Editing a nanobody against acylphosphatase

The target was acylphosphatase from Bacillaceae: MRIHGIIHGRVQGVGFRFSAKQYAVKHNLCGWVKNKLDGTVEIEVEGKKSEMDSFLSELKRGFHPAIKVTDMILTPLDKEVGYQEFHIKH

The starting nanobody, numbered sequentially along its chain: QVQLQESGGGLVQAGGSLRLSCAASGRTSTLIAMGWFRQAPGKEREFVAAITRFAGLTKYVDSVKGRFTISRDNSKNTVYLEMNSLKPEDTAVYYCGANNTVRLRDGLEVRLKYWGQGTQVTVSS

Predicted structure:
């Protein structure tokens, strides 16, 4: 499955993108994460449903205390892209 | 697009039970939430319950907590509403709804985009 997300909160400049990559790799998920100019983070994640559920739960908690996720807007996408890694977009 | 078909409504005495079903068909692969709203005569449509495709997150209106249970069958794109301990105030047309986006802020925030035609539930005293 593939999910697109927009993440709100204290999520830029606090190690969010690095933590998102570490946790995605831990869960065998691929995709990307990017800071947006409006202060949100955009993410796209692809992989098994069970791993996705675990990853999204950890993401909602913020990964660690310096990160505060206040809101997530999630949209499943119809077709997998076939990402081979999880990387940070700039 | 998405078609939603409700079934399972009917007449039941107070204290009774009903099970509503809602089957989604068409472009269902992008649906992330399904749920139920109800509308009594002369009243606005009221949220009842919803469930997400992932993690099984649920939300209920307070008036049905402990009495109603929402569940889903992933293989059939179908959601169910088990309604127990029914009261006359539960009398309404029950509408199934769905959406391809959810917002997660302190629990499931439900806004439904696609709607079924509704099924009548009548609870006699």
């Amino acid at each position: 499955m593939r999910i697109h997300g927009i993440i709100h909160g204290r999520v830029q400049g606090v190690g969010f993108r690095f933590s998102a990559k570490q946790y995605a790799v831990k869960h065998n998920l691929c995709g990307w994460v990017k800071n947006k100019l409006d202060g949100t983070v955009e993410i796209e994640v692809e992989g098994k449903k069970s791993e996705m559920d675990s990853f999204l739960s950890e993401l909602k908690r913020g990964f660690h205390p310096a990160i505060k996720v206040t809101d997530m807007i999630l949209t499943p996408l119809d077709k997998e892209v076939g990402y081979q890694e999880f990387h940070i977009k700039h | 697009q998405v078609q939603l078909q409700e079934s399972g409504g009917g007449l039941v005495q107070a204290g009774g039970s009903l099970r509503l079903s809602c089957a989604a068909s068409g472009r269902t692969s992008t649906l992330i939430a399904m749920g139920w709203f109800r509308q009594a005569p002369g009243k606005e449509r009221e949220f009842v319950a919803a469930i997400t495709r992932f993690a099984g997150l649920t939300k209920y209106v307070d008036s049905v907590k402990g009495r109603f249970t929402i569940s889903r069958d992933n293989s059939k794109n179908t959601v169910y509403l088990e309604m127990n301990s029914l009261k006359p105030e539960d009398t309404a047309v029950y509408y199934c709804g769905a959406n391809n986006t959810v917002r997660l802020r302190d629990g499931l925030e439900v806004r439904l985009k696609y709607w079924g035609q509704g099924t009548q539930v009548t609870v006699s005293s």

Every structure and every change in binding here was computed, and none was measured.

1. We begin with three edits to the binder: T30K in CDR1, F54Y in CDR2 and V102Y in CDR3. T30 had rested against target D78, F54 had contacted target L56 and L74, and V102 had formed a backbone hydrogen bond with target L74. The mutant ranked lower than the starting design, our baseline. It had no reliable pose, so the cause remained open.

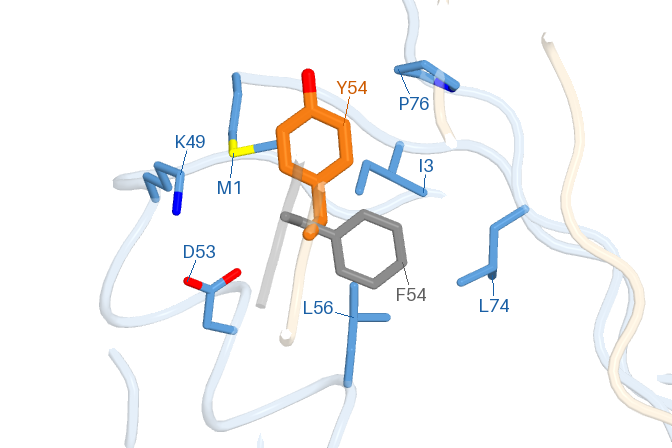
Binder edit F54Y near target I3, L56 and L74, with the old side chain gray, the new one orange and target residues blue. Dashes in these pictures mark polar contacts in a single prediction; only those that persist from model to model count as bonds in the text.

2. Next came I32V, trimming one carbon from a CDR1 side chain that lay against target L74 and P76. This ranked lower, and the model could not place it confidently. Valine may have covered that hydrophobic patch less well.

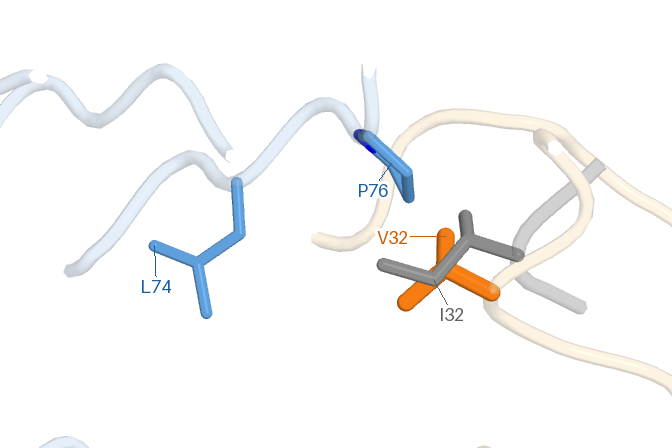
Binder edit I32V beside target L74 and P76.

3. This mutant combined R27F, I32D and R103K. R27 had grazed target D78, I32 had covered target L74 and P76, and R103 in CDR3 had lain along target D71 and I73, forming a salt bridge with D71. The combination ranked lower, with an uncertain pose. Aspartate on a nonpolar patch was a plausible suspect, though any of the edits could have contributed.

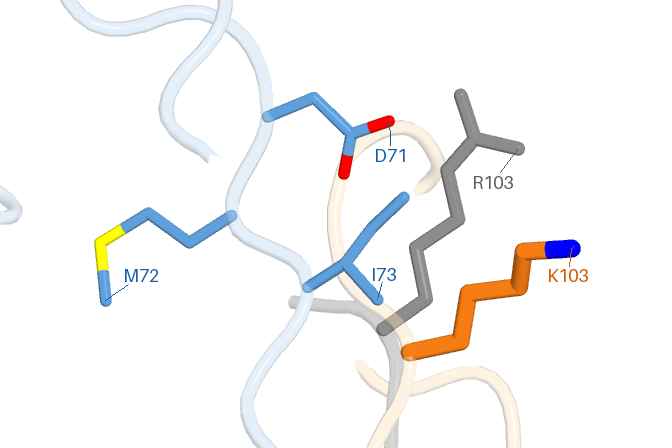
Binder edit R103K, overlaid on the baseline pose, with target D71, M72 and I73.

4. I32T put a small polar residue in place of the isoleucine against target L74 and P76. It ranked below the baseline and gave no dependable pose. As with valine, lost hydrophobic bulk was a reasonable guess.

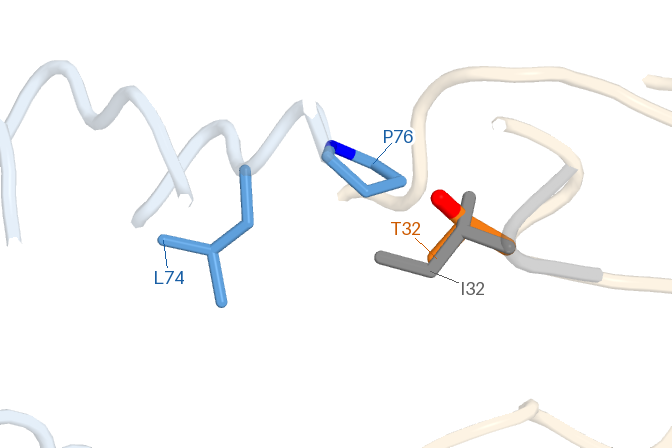
Binder edit I32T next to target L74 and P76.

5. R105G removed a CDR3 side chain that touched target D71 and formed a salt bridge with it. The mutant ranked higher and became the baseline. G105 now made hydrogen bonds through its backbone to target K60 and D71. Glycine's flexibility probably let the loop settle against the target, outweighing the lost charge pair.

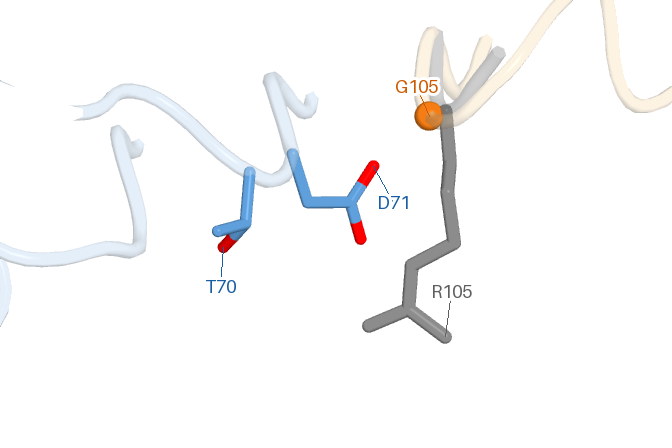
Binder edit R105G near target T70 and D71.

6. Now consider F54Y, L104R and G105A together. F54 had contacted target L56 and L74, L104 had met target M72 through both packing and a backbone hydrogen bond, and G105 had bonded to target K60 and D71. This ranked far lower, and no trustworthy pose emerged. Arginine may have been repelled by target K60, or alanine may have restricted the loop.

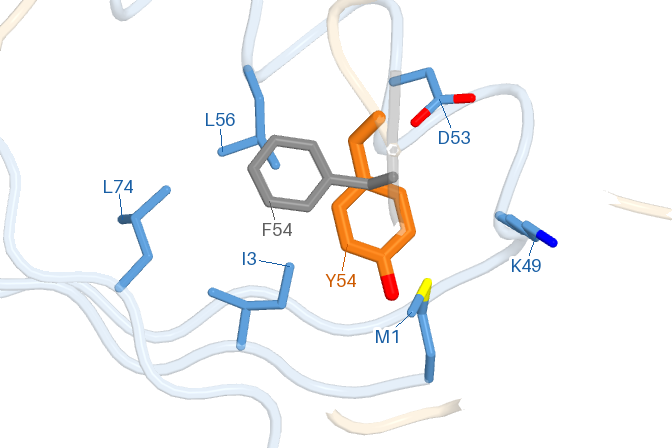
Binder edit F54Y among target M1, I3, L56 and L74.

7. The edits here were T30E, F54K and A55H. T30 had sat against target L77 and D78, F54 against target L56 and L74, and A55 just within reach of target D53. The result ranked much lower, without a settled pose. Glutamate beside an aspartate and lysine against leucines both looked unfavorable, but their effects could not be separated.

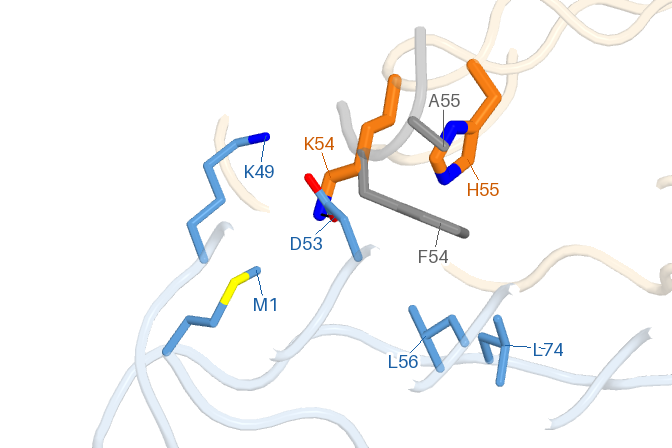
Binder edits F54K and A55H with target K49, D53, L56 and L74.

8. L104I moved the branch point of a CDR3 side chain that contacted target M72, where its backbone also made a hydrogen bond. The mutant ranked far higher and was carried forward. I104 kept both interactions and added packing against target K60. Elsewhere, binder F54 reached target I3, while G105 lost its bond to target D71 and binder E109 came near that like-charged residue. Isoleucine favors an extended backbone, so it may have steadied the pairing with the target's strand.

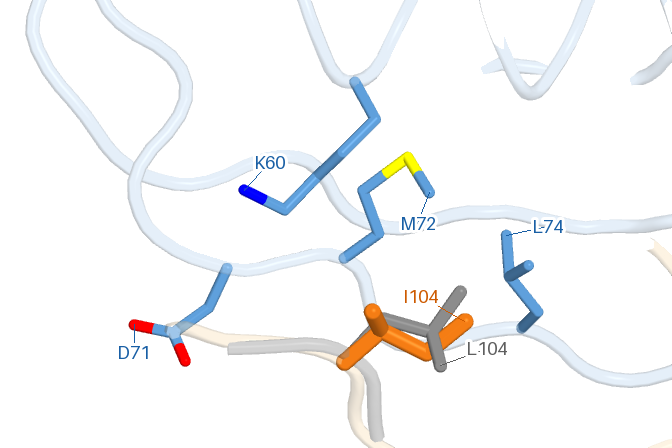
Binder edit L104I among target K60, D71, M72 and L74.

9. Then came I32F, V102L and R103Q. I32 had covered target L74 and P76, V102 had paired with the backbone of target L74, and R103 had touched target I73 and formed the salt bridge to D71. Their replacement left the mutant ranking far lower, with no credible pose. Neutral glutamine could not supply that salt bridge, although either enlarged side chain might also have fitted poorly.

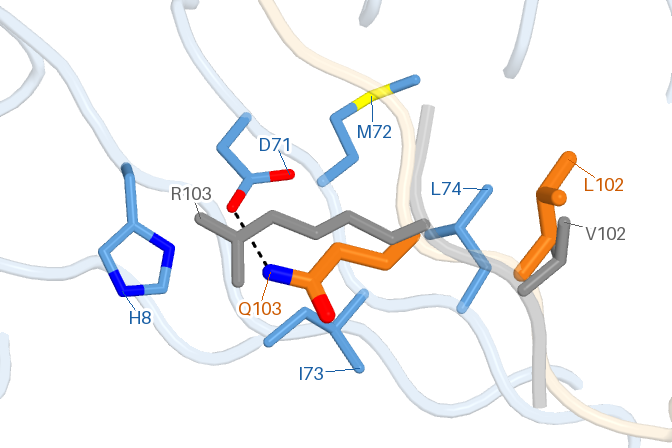
Binder edits R103Q and V102L along target D71, M72, I73 and L74.

10. F54I, V102N and G105W arrived together. In this baseline F54 lay against target M1, I3, K49 and D53, V102 bonded to the backbone of target L74, and G105 bonded to target K60. The mutant ranked well below the baseline, and its placement was unresolved. Tryptophan may have crowded the loop, and asparagine suits a strand less well than valine, but neither was tested alone.

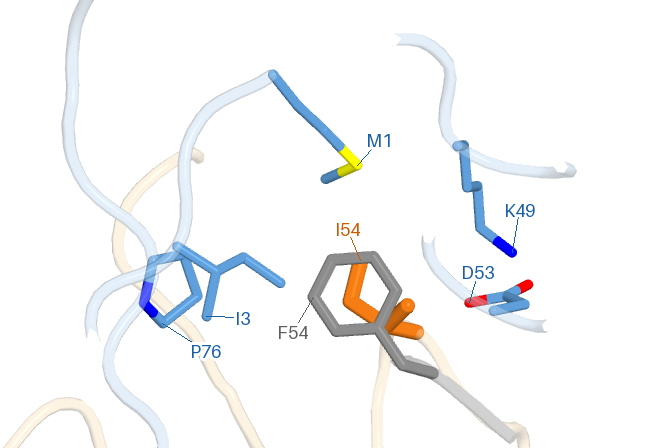
Binder edit F54I, superimposed on the baseline pose, with target M1, I3, K49 and D53.

11. Take R53K, F54Y and I104L. Binder R53 had brushed target M1, K49 and P76, F54 had contacted target M1, I3, K49 and D53, and I104 had touched target K60 and M72 while bonding to the latter's backbone. This ranked far lower. K53 only skimmed the target, and Y54 traded target D53 for L56. L104 kept M72 but lost K60, as G105 lost its bond to that lysine. Undoing the isoleucine edit was the likeliest cause, given its earlier effect alone.

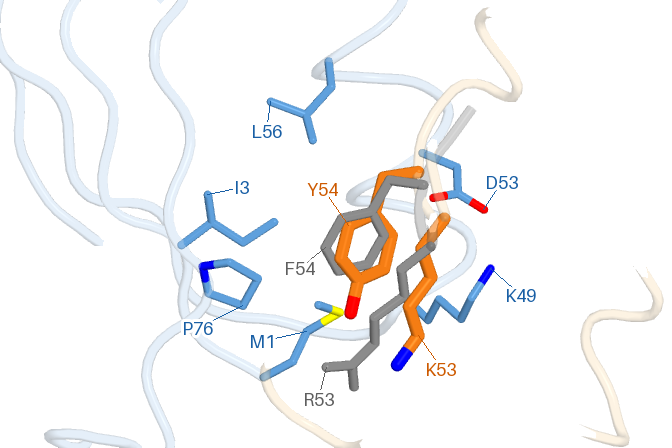
Binder edits F54Y and R53K near target M1, I3, K49 and D53.

12. S29T added a methyl group to a CDR1 residue that hydrogen-bonded to target D78. The rank was essentially unchanged, and the baseline stayed. Threonine kept the bond, suggesting that either hydroxyl served, while binder R72 drew near the like-charged target K49.

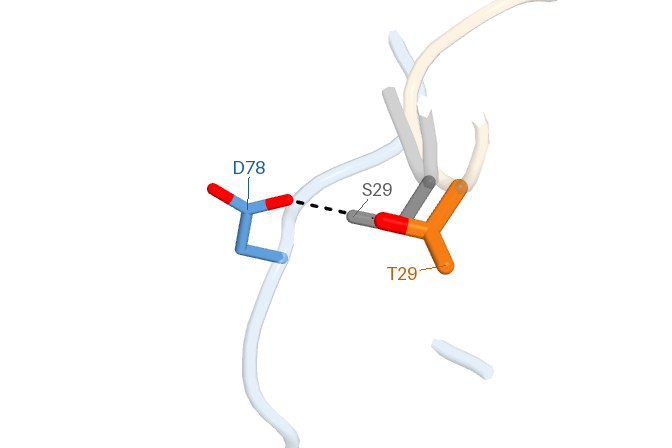
Binder edit S29T beside target D78.

13. This mutant carried F54Y, A55M and R111N. F54 had rested on target M1, I3, K49 and D53, A55 had scarcely reached target D53, and R111 in CDR3 had no consistent target contact. It ranked far higher, and all three edits entered the baseline. Y54 contacted target I3, K49, M52 and L56. M55 lay against target L56 and M72 and made a backbone hydrogen bond to D53, while binder R53 gained one to target K49. N111 still had no lasting contact. Methionine plausibly filled hydrophobic space between the target's helix and strand, but no mutant isolated it.

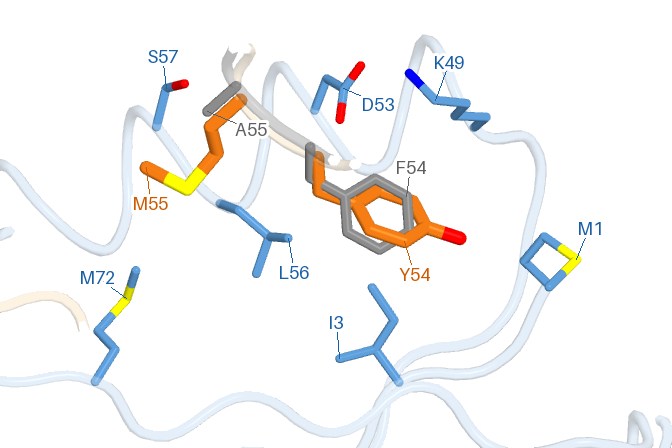
Binder edits F54Y and A55M with target I3, K49, D53, L56 and M72.

14. Y54G removed the ring that lay against target I3, K49, M52 and L56. The mutant ranked lower. Glycine made only glancing contact with target K49 and D53, and binder M55 lost its hydrogen bond to D53. The ring had apparently both covered the surface and helped position CDR2.

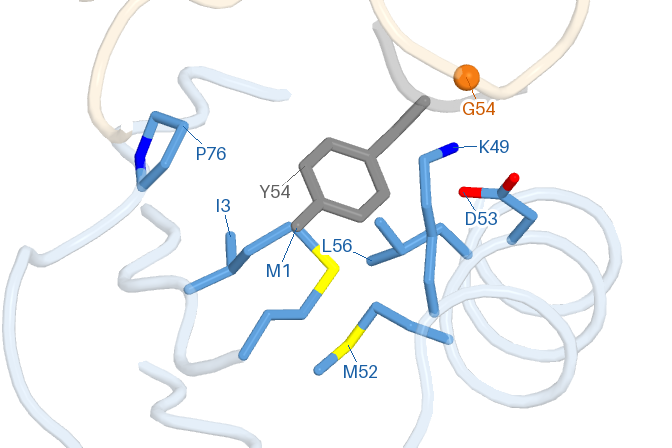
Binder edit Y54G facing target I3, K49, M52 and L56.

15. Next were I32V, N100T and D106P. I32 had covered target L74 and P76. In CDR3, N100 had lightly touched target L74, T75 and P76, and D106 had grazed target T70. Together they ranked lower. V32 retained only target P76, which Y54 now also reached, and T100 and P106 remained peripheral. M55 lost target M72, and G105 lost its bond to target K60. Those losses might have explained the drop.

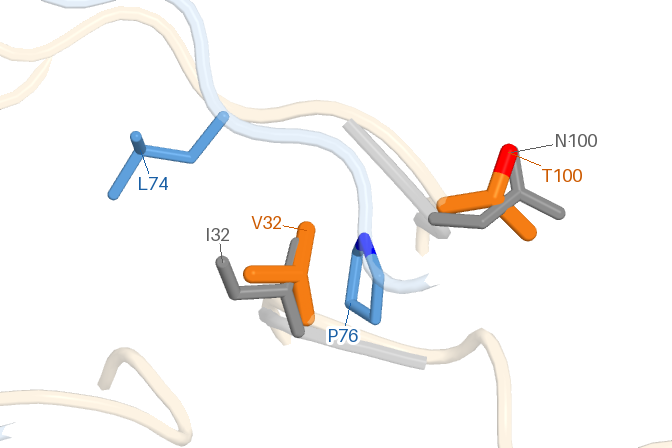
Binder edits I32V and N100T beside target L74 and P76.

16. I32V and D106P were then paired with A33L in CDR1. Again I32 had touched target L74 and P76, and D106 had skimmed target T70, while A33 had no regular target contact. This mutant ranked about level with the baseline, which was retained. L33 made no steady contact either. The previous mutant's losses recurred, as did Y54's contact with target P76, but binder E109 moved away from target D71. Relieving that repulsion may have compensated, though the contacts did not clearly explain the difference.

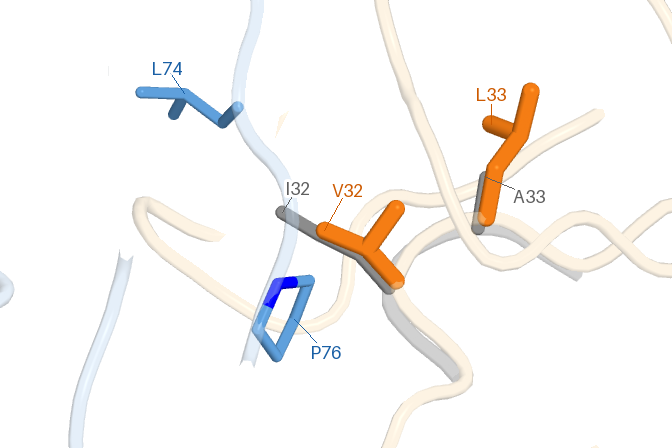
Binder edits I32V and A33L near target L74 and P76.

17. Y54F removed just the hydroxyl from the ring against target I3, K49, M52 and L56. The rank hardly moved, so tyrosine stayed. Phenylalanine kept those contacts and added target M1. The hydroxyl therefore seemed dispensable, pointing to A55M, R111N or both as the source of the gain in mutant 13.

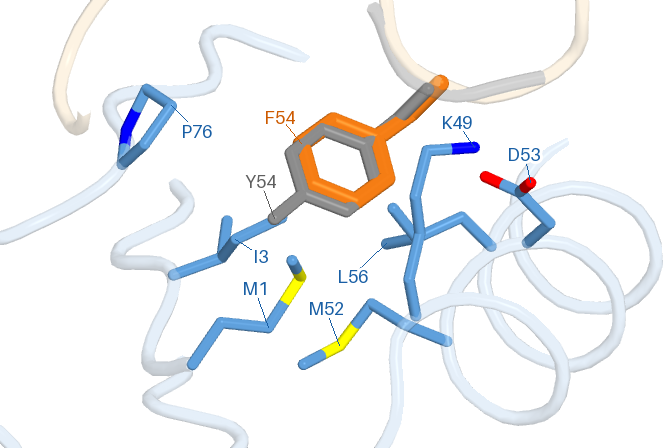
Binder edit Y54F among target M1, I3, K49, M52 and L56.

The best design overall was mutant 13, which carried F54Y, A55M, L104I, R105G and R111N. It ranked far higher than the start and had a confidently predicted interface: QVQLQESGGGLVQAGGSLRLSCAASGRTSTLIAMGWFRQAPGKEREFVAAITRYMGLTKYVDSVKGRFTISRDNSKNTVYLEMNSLKPEDTAVYYCGANNTVRIGDGLEVNLKYWGQGTQVTVSS

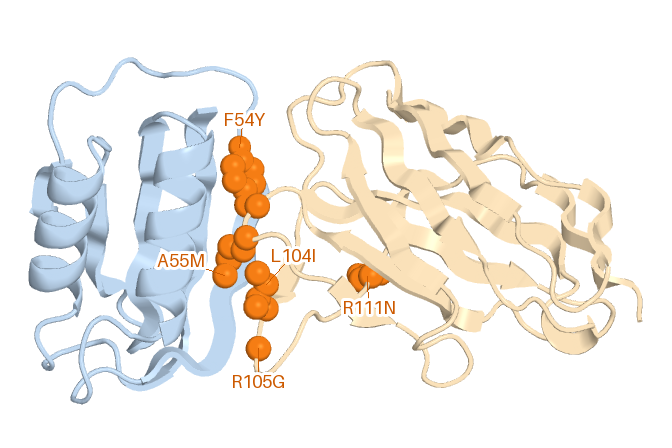
The whole final complex, with the target pale blue, the binder pale orange and side chains that differ from the start as orange spheres.

So what did this target want? The predictions favored CDR3 running along the target strand from D71 to T75, with binder V102 and I104 pairing backbone to backbone and T101 bonding to target T75. They preferred isoleucine over leucine at 104 and glycine over arginine at 105, both engaging target K60. R103 supplied a salt bridge to target D71, although it was never changed alone.

In CDR2, the predictions favored an aromatic ring at 54, phenylalanine or tyrosine, against target I3 and the helix bearing K49, M52 and L56. Methionine at 55 probably extended that hydrophobic contact. In CDR1, they favored isoleucine at 32 over target L74 and P76, and accepted serine or threonine at 29 for target D78, which binder R27 also met with a salt bridge.

The predictions argued against stripping the ring from 54, and against shrinking 32, although valine was tolerated in one combination. More tentatively, since these edits came only in groups, they discouraged charges at 32, 54 or 104, added bulk at 105, and replacing V102 or R103.